# Side-chain chemistry of a minibinder against YtrA

This site on the HTH-type transcriptional repressor YtrA, from Bacillota, poses a problem of mixed polarity. One helix displays small nonpolar residues among glutamates, lysines and glutamine, so a binder must cover the nonpolar surface while leaving the neighbouring charges paired or solvated. All structures and binding outcomes here come from computed predictions, not measurements.

Target sequence: MQFDNSRPIYMQIMEFIKKQLARGELQPGQKIPSQREMAAELQVNPNTVQRAYREMETMGLLETLRGQGTFISNRPGLLQEIKVELAGSILKRFIVEMRSLGLSAVEIRNLVNQALDQEEEGKSCKAINPRGTCQPHW

Starting minibinder, 77 residues: NDSDEEDLRAFIAMLKAYLAKEDGNYDAAARYYEEAIRRYRANGNEEMLAGALYMYRRFLREYRRYRRRRRRRRYRR

Residues belong to the binder unless assigned to the target. Each mutant is made from, and compared with, the parent sequence, meaning the best design up to that point.

## The two contacting helices

At the start, binder helix 1 lays F11, L15, Y18 and L19 along target K83 to G88, and D23 forms a salt bridge with target K92. Helix 3 covers the target's R75 loop and the following helical turns, while Y40 reaches target Q80 from helix 2.

The Y54W/M55N mutant ranks worse. W54 rests on target R75 as tyrosine does, but N55 keeps only the methionine's contact with target E81 and loses target V84. The hydrogen bond from Y40 to target Q80 also disappears. A short amide is plausibly a poor cover for valine, although the two mutations are not separated.

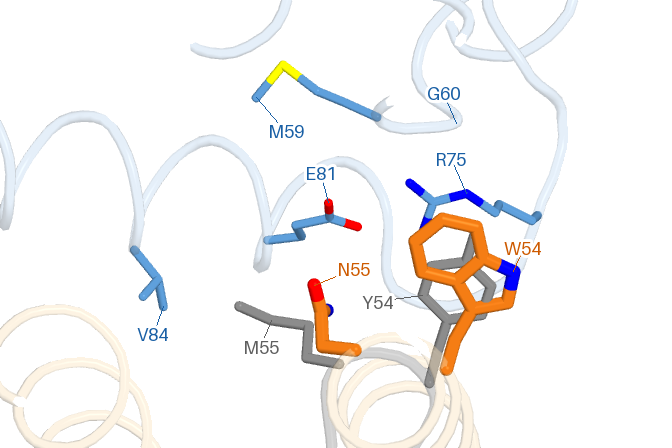
Y54W/M55N near target R75, E81 and V84, with old side chains in gray, new ones in orange and target residues in blue. Only one of the repeated predictions is pictured each time, with dashes for its possible hydrogen bonds; some don't hold up in repeat predictions, and the text doesn't count them.

M14Y/L15R/Y40D is predicted to diminish binding greatly, and no reliable pose emerges. In the parent sequence, L15 lies against target V84 and A87, Y40 hydrogen-bonds to target Q80, and M14 only grazes the surface. Placing a charge on the nonpolar patch is one likely cost.

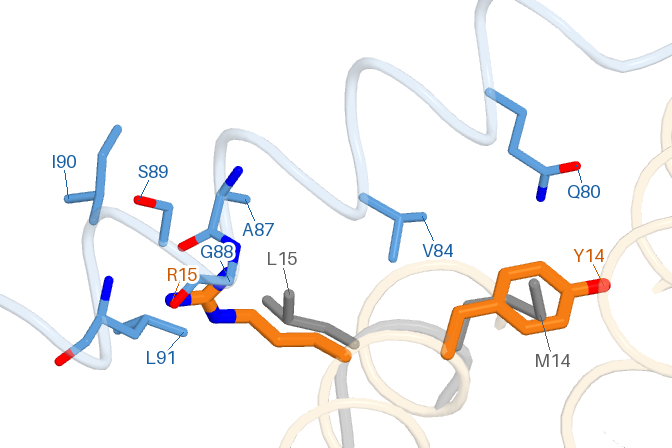
L15R and M14Y, superimposed on the parent pose, near target Q80, V84, A87 and L91.

For L19V/G51A, the predicted effect is positive, and this mutant becomes the parent sequence. Where glycine hardly reaches the target, A51 fits against target G77, Q80 and E81, whereas V19 largely gives up the leucine's contact with target G88. E47 gains contact with target Q80, and Y40 loses its hydrogen bond. The alanine methyl, which adds packing and favors a helix, is the likelier source of the gain.

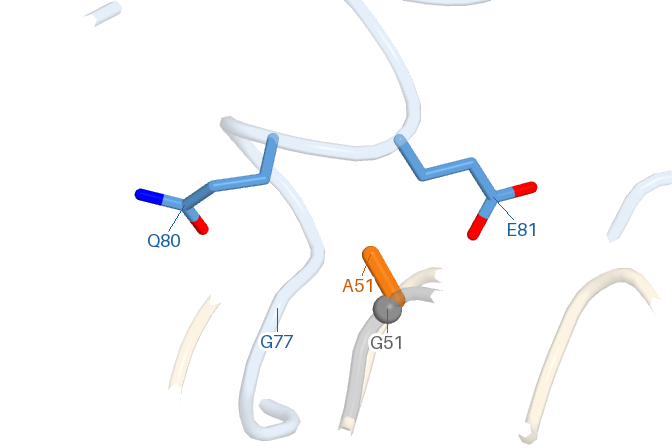
G51A beside target G77, Q80 and E81, with the old binder superimposed on the new pose.

## The polar rim and the face of helix 3

D23Q/E47F ranks far worse. Q23 loses the salt bridge to target K92, although E22 takes up that lysine, and F47 touches target Q80 as the glutamate does. The substitute ion pair may be inferior, or an aromatic ring may suit this polar edge poorly; the contacts do not explain the size of the drop.

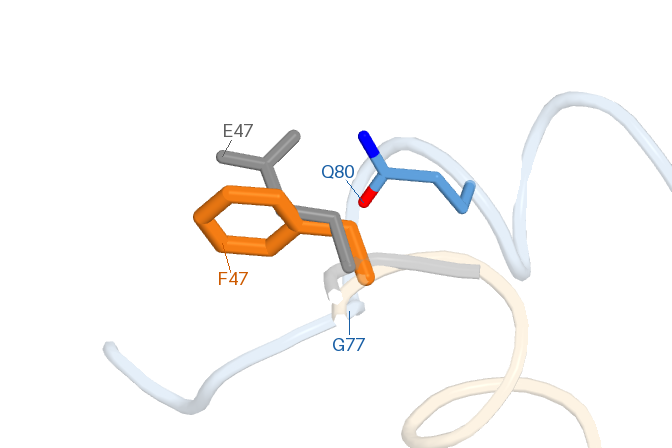
E47F beside target G77 and Q80.

N1G/A51P/M55R has a strongly negative predicted effect, and the binder cannot be placed with confidence. N1 has no stable target contact in the parent sequence, while A51 and M55 both meet target E81. Proline probably distorts helix 3, and arginine brings a charge to where methionine covers target V84.

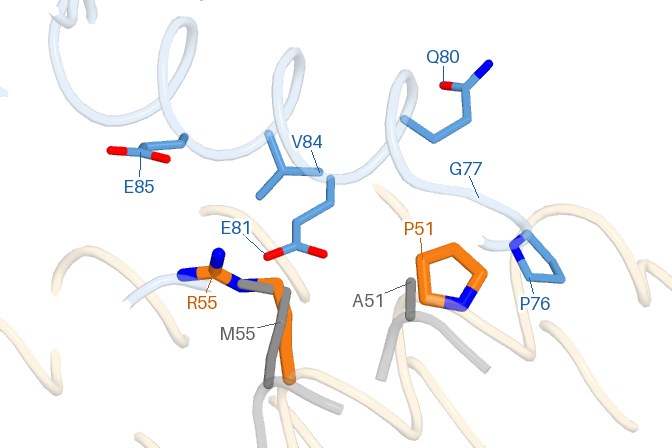
A51P and M55R near target G77, Q80, E81 and V84.

With R9Q/Y54N, the ranking is essentially unchanged, and the parent sequence is retained. Position 9 makes no lasting contact in either form. N54 exchanges the tyrosine's packing against target R75 and E81 for a hydrogen bond to that glutamate, suggesting that the ring is dispensable.

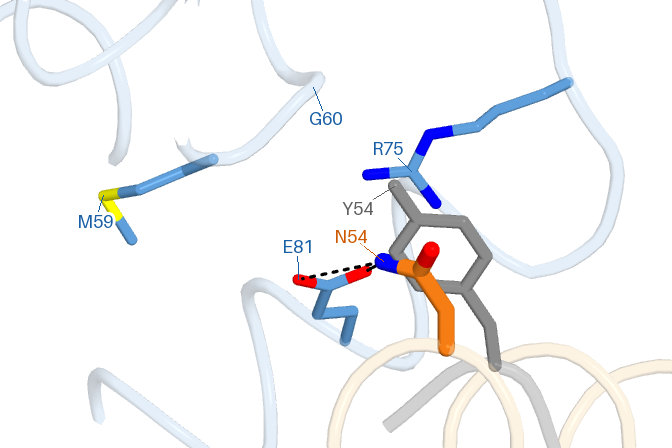
Y54N near target M59, G60, R75 and E81.

L8V/M55E is predicted to diminish binding sharply and leaves the pose uncertain. L8 lies outside the parent interface, so suspicion falls on E55, which would put a carboxylate beside target E81 and remove nonpolar cover from target V84.

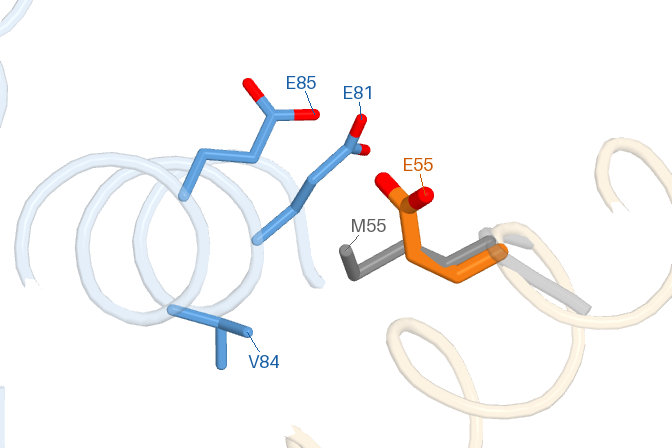
M55E, superimposed on the parent pose, near target E81, V84 and E85.

## The surface around target Q80 and V84

The F11L/L15Y/A51T mutant ranks much worse, with no dependable model of the complex. In the parent sequence, F11 and L15 meet target V84, and A51 sits against target G77, Q80 and E81. Reshaping helix 1's contacts while adding a β-branched residue to helix 3 may spoil the fit of both.

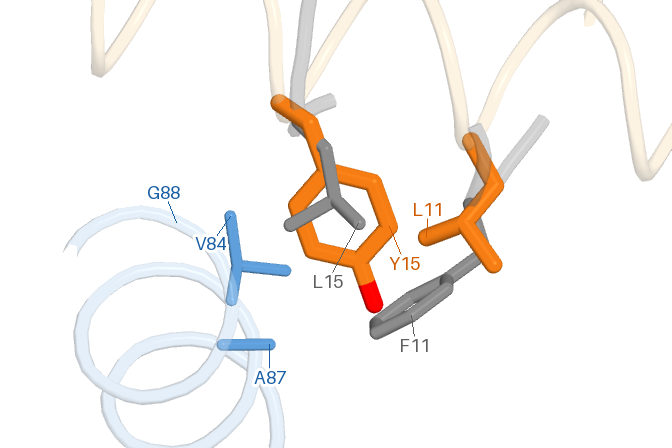
L15Y and F11L near target V84, A87 and G88.

The predicted effect of L8V/M14F is negative. Position 8 remains clear of the target. F14 touches target V84 as methionine does, but L15 and M55 both lose contact with that valine, so the rigid ring appears to displace its neighbours.

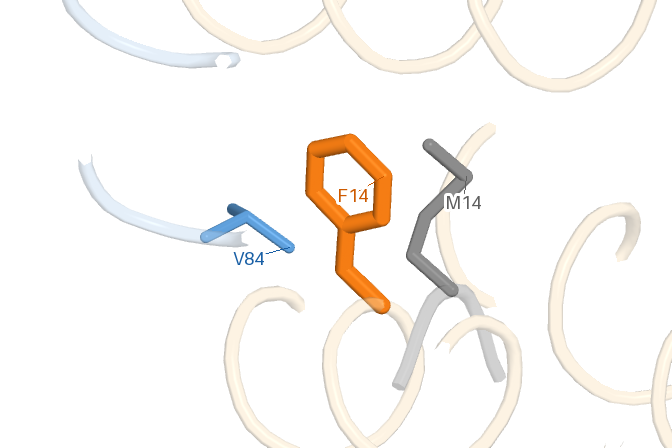
M14F beside target V84.

A51N/Y54D ranks far worse and yields no trustworthy pose. Asparagine may be too large for the alanine's place against target G77, Q80 and E81. Aspartate, replacing a ring that lies on target R75 and E81, could be repelled by the glutamate despite the nearby arginine.

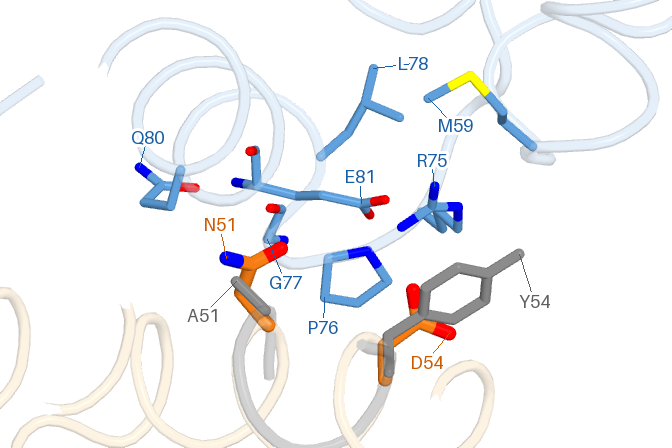
A51N/Y54D, superimposed on the parent pose, near target R75, G77, Q80 and E81.

M48A/R65Y is predicted to boost binding, and both mutations pass into the parent sequence. A48 preserves the methionine's contact with target Q80, while E47 loses its own. Position 65 has no persistent target contact before or after. Less crowding around the glutamine is a possible explanation, but an indirect effect of Y65 cannot be excluded.

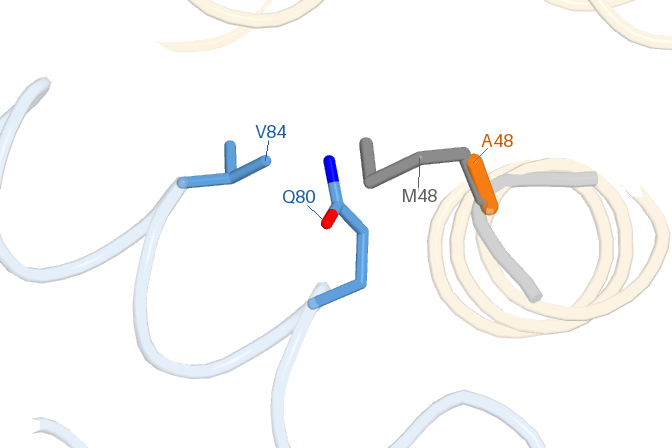
M48A near target Q80 and V84.

For M14K/A51R, the predicted effect is strongly negative, and the binding geometry is unresolved. Lysine replaces a methionine that now lies against target V84. Arginine might in principle pair with target E81, but the space that A51 occupies is probably too tight for it.

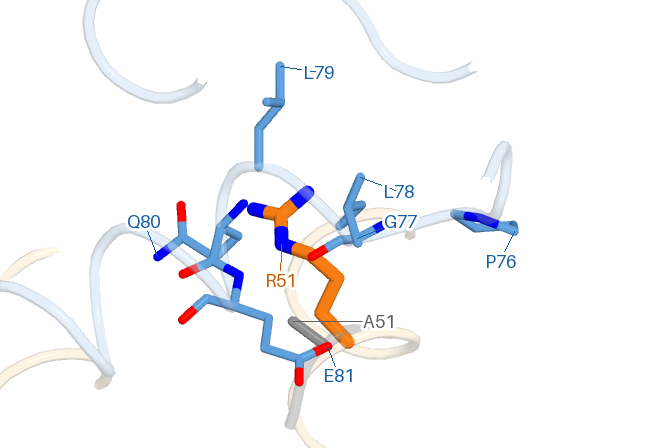
A51R, superimposed on the parent pose, beside target P76 to E81.

## Along the target, from L91 to the R75 loop

V19W/E62R/R74I ranks better and becomes the parent sequence. V19 contacts only target L91, whereas W19 spans target G88 and L91 and hydrogen-bonds to the glycine backbone. R62 newly brushes target T58, and position 74 stays out of contact. Glycine leaves its backbone accessible to a broad ring with an NH donor, so tryptophan is the most plausible contributor, though it is not tested alone.

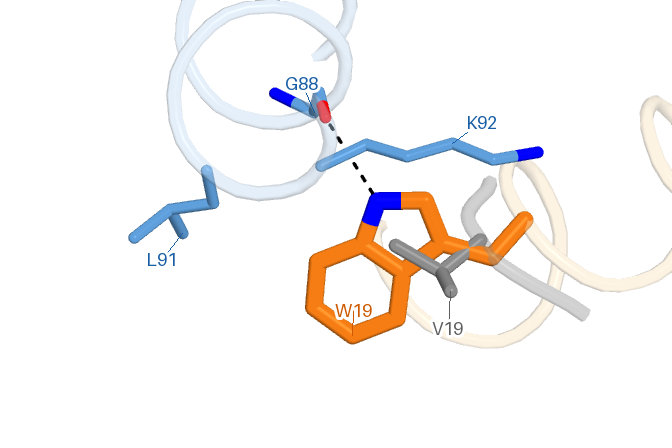
V19W near target G88, L91 and K92.

F11V/A48E is predicted to diminish binding substantially. V11 loses the phenylalanine's contacts with target K83 and V84, and W19 no longer packs against target G88. E48 still touches target Q80 but carries a charge into that contact. Valine seems too short to do the ring's work, and the glutamate may add to the cost.

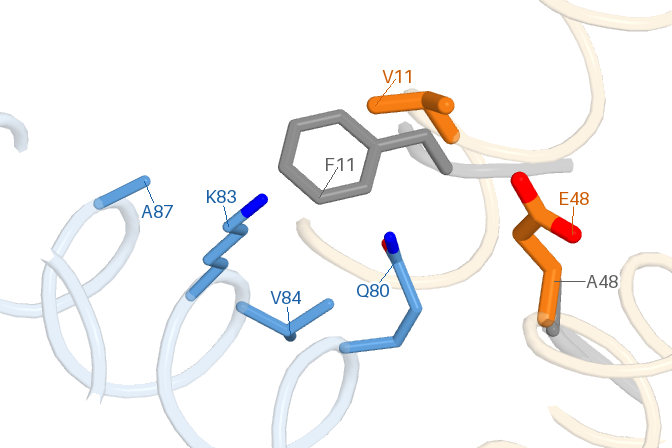
F11V/A48E near target Q80, K83, V84 and A87.

The F11D/L15Y/D23Q mutant ranks far worse. D11 trades packing on target K83 and V84 for a hydrogen bond to target Q80, while Y15 keeps the leucine's partners. Q23 again cedes target K92 to E22. Elsewhere, W19 loses its hold on target G88, and E47 its packing on target G77. Y54 gains a hydrogen bond to the target M59 backbone and contact with target E81, but the new interactions apparently do not repay the lost packing.

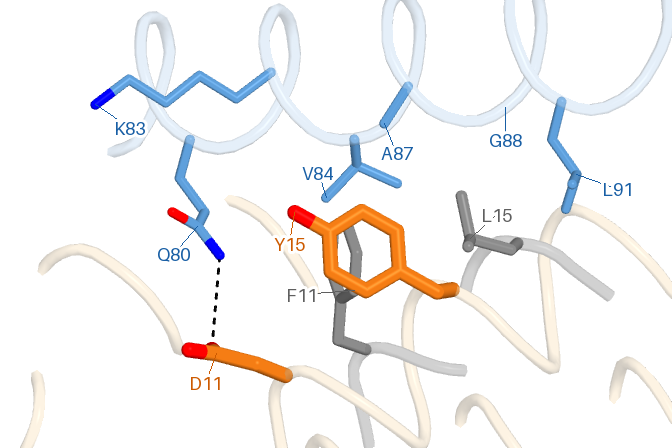
L15Y and F11D near target Q80, K83, V84 and A87.

A51N/M55R has a large negative predicted effect and gives no well-defined complex. Both parent residues adjoin target E81, and M55 also covers target V84. Any attraction between arginine and the glutamate is presumably outweighed by crowding or by the loss of nonpolar contact.

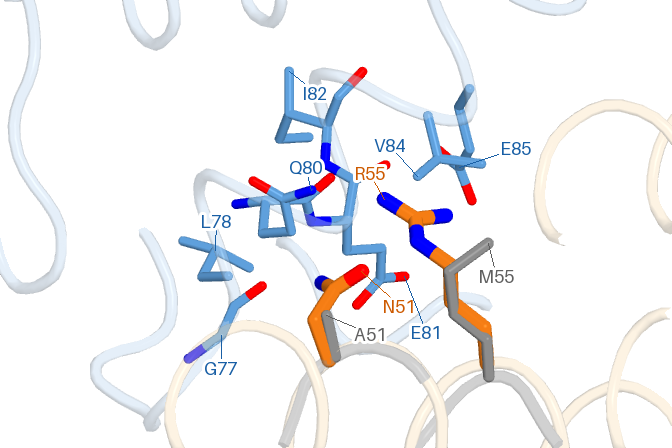
A51N/M55R, superimposed on the parent pose, near target G77, Q80, E81 and V84.

A50N/Y54R ranks worse. N50 retains the alanine's contact with target P76. R54 lies on target R75 as tyrosine does, but now sets like charges together, while R58 is no longer close to that arginine. Repulsion at position 54 is a reasonable explanation, although N50 may contribute.

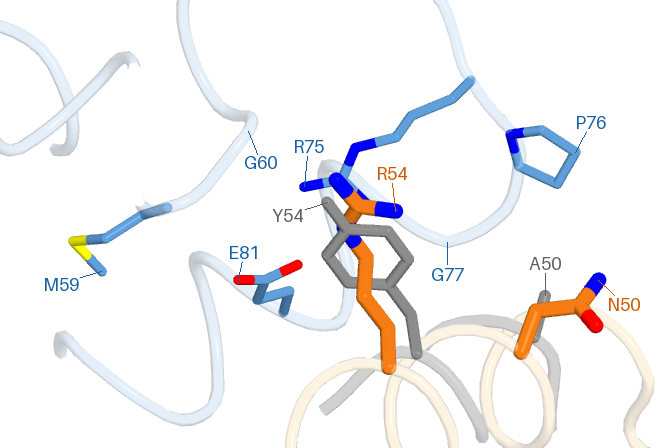
A50N/Y54R near target M59, R75, P76 and E81.

## The interface as a whole

The best design is the V19W/E62R/R74I mutant. Relative to the starting minibinder it carries L19W/M48A/G51A/E62R/R65Y/R74I and ranks far better, with a confidently predicted interface.

Final sequence: NDSDEEDLRAFIAMLKAYWAKEDGNYDAAARYYEEAIRRYRANGNEEALAAALYMYRRFLRRYRYYRRRRRRRIYRR

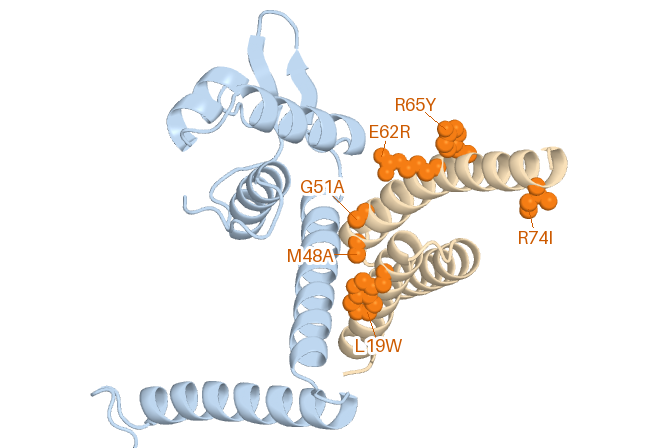
The final complex, with the target in pale blue, the binder in pale orange and side chains that differ from the start as orange spheres.

The predictions favor a nonpolar cluster of F11, M14, L15 and M55 around target V84, extended by Y18 and W19 over target G88, where the tryptophan also supplies a backbone hydrogen bond. Near target Q80 they favor small side chains, with alanine at positions 48 and 51. Complementary charges line the edges: D23 pairs with target K92, and R58 with target E81 and E85. Position 54 appears to accept either tyrosine or asparagine.

Because the mutations come in groups, these preferences remain inferences. The predictions argue against charges or short polar residues in the nonpolar cluster, a smaller residue at position 11, aromatic rings at 14 or 15, and proline or anything larger than alanine at 51. They also favor keeping aspartate at position 23 and leaving position 54 uncharged.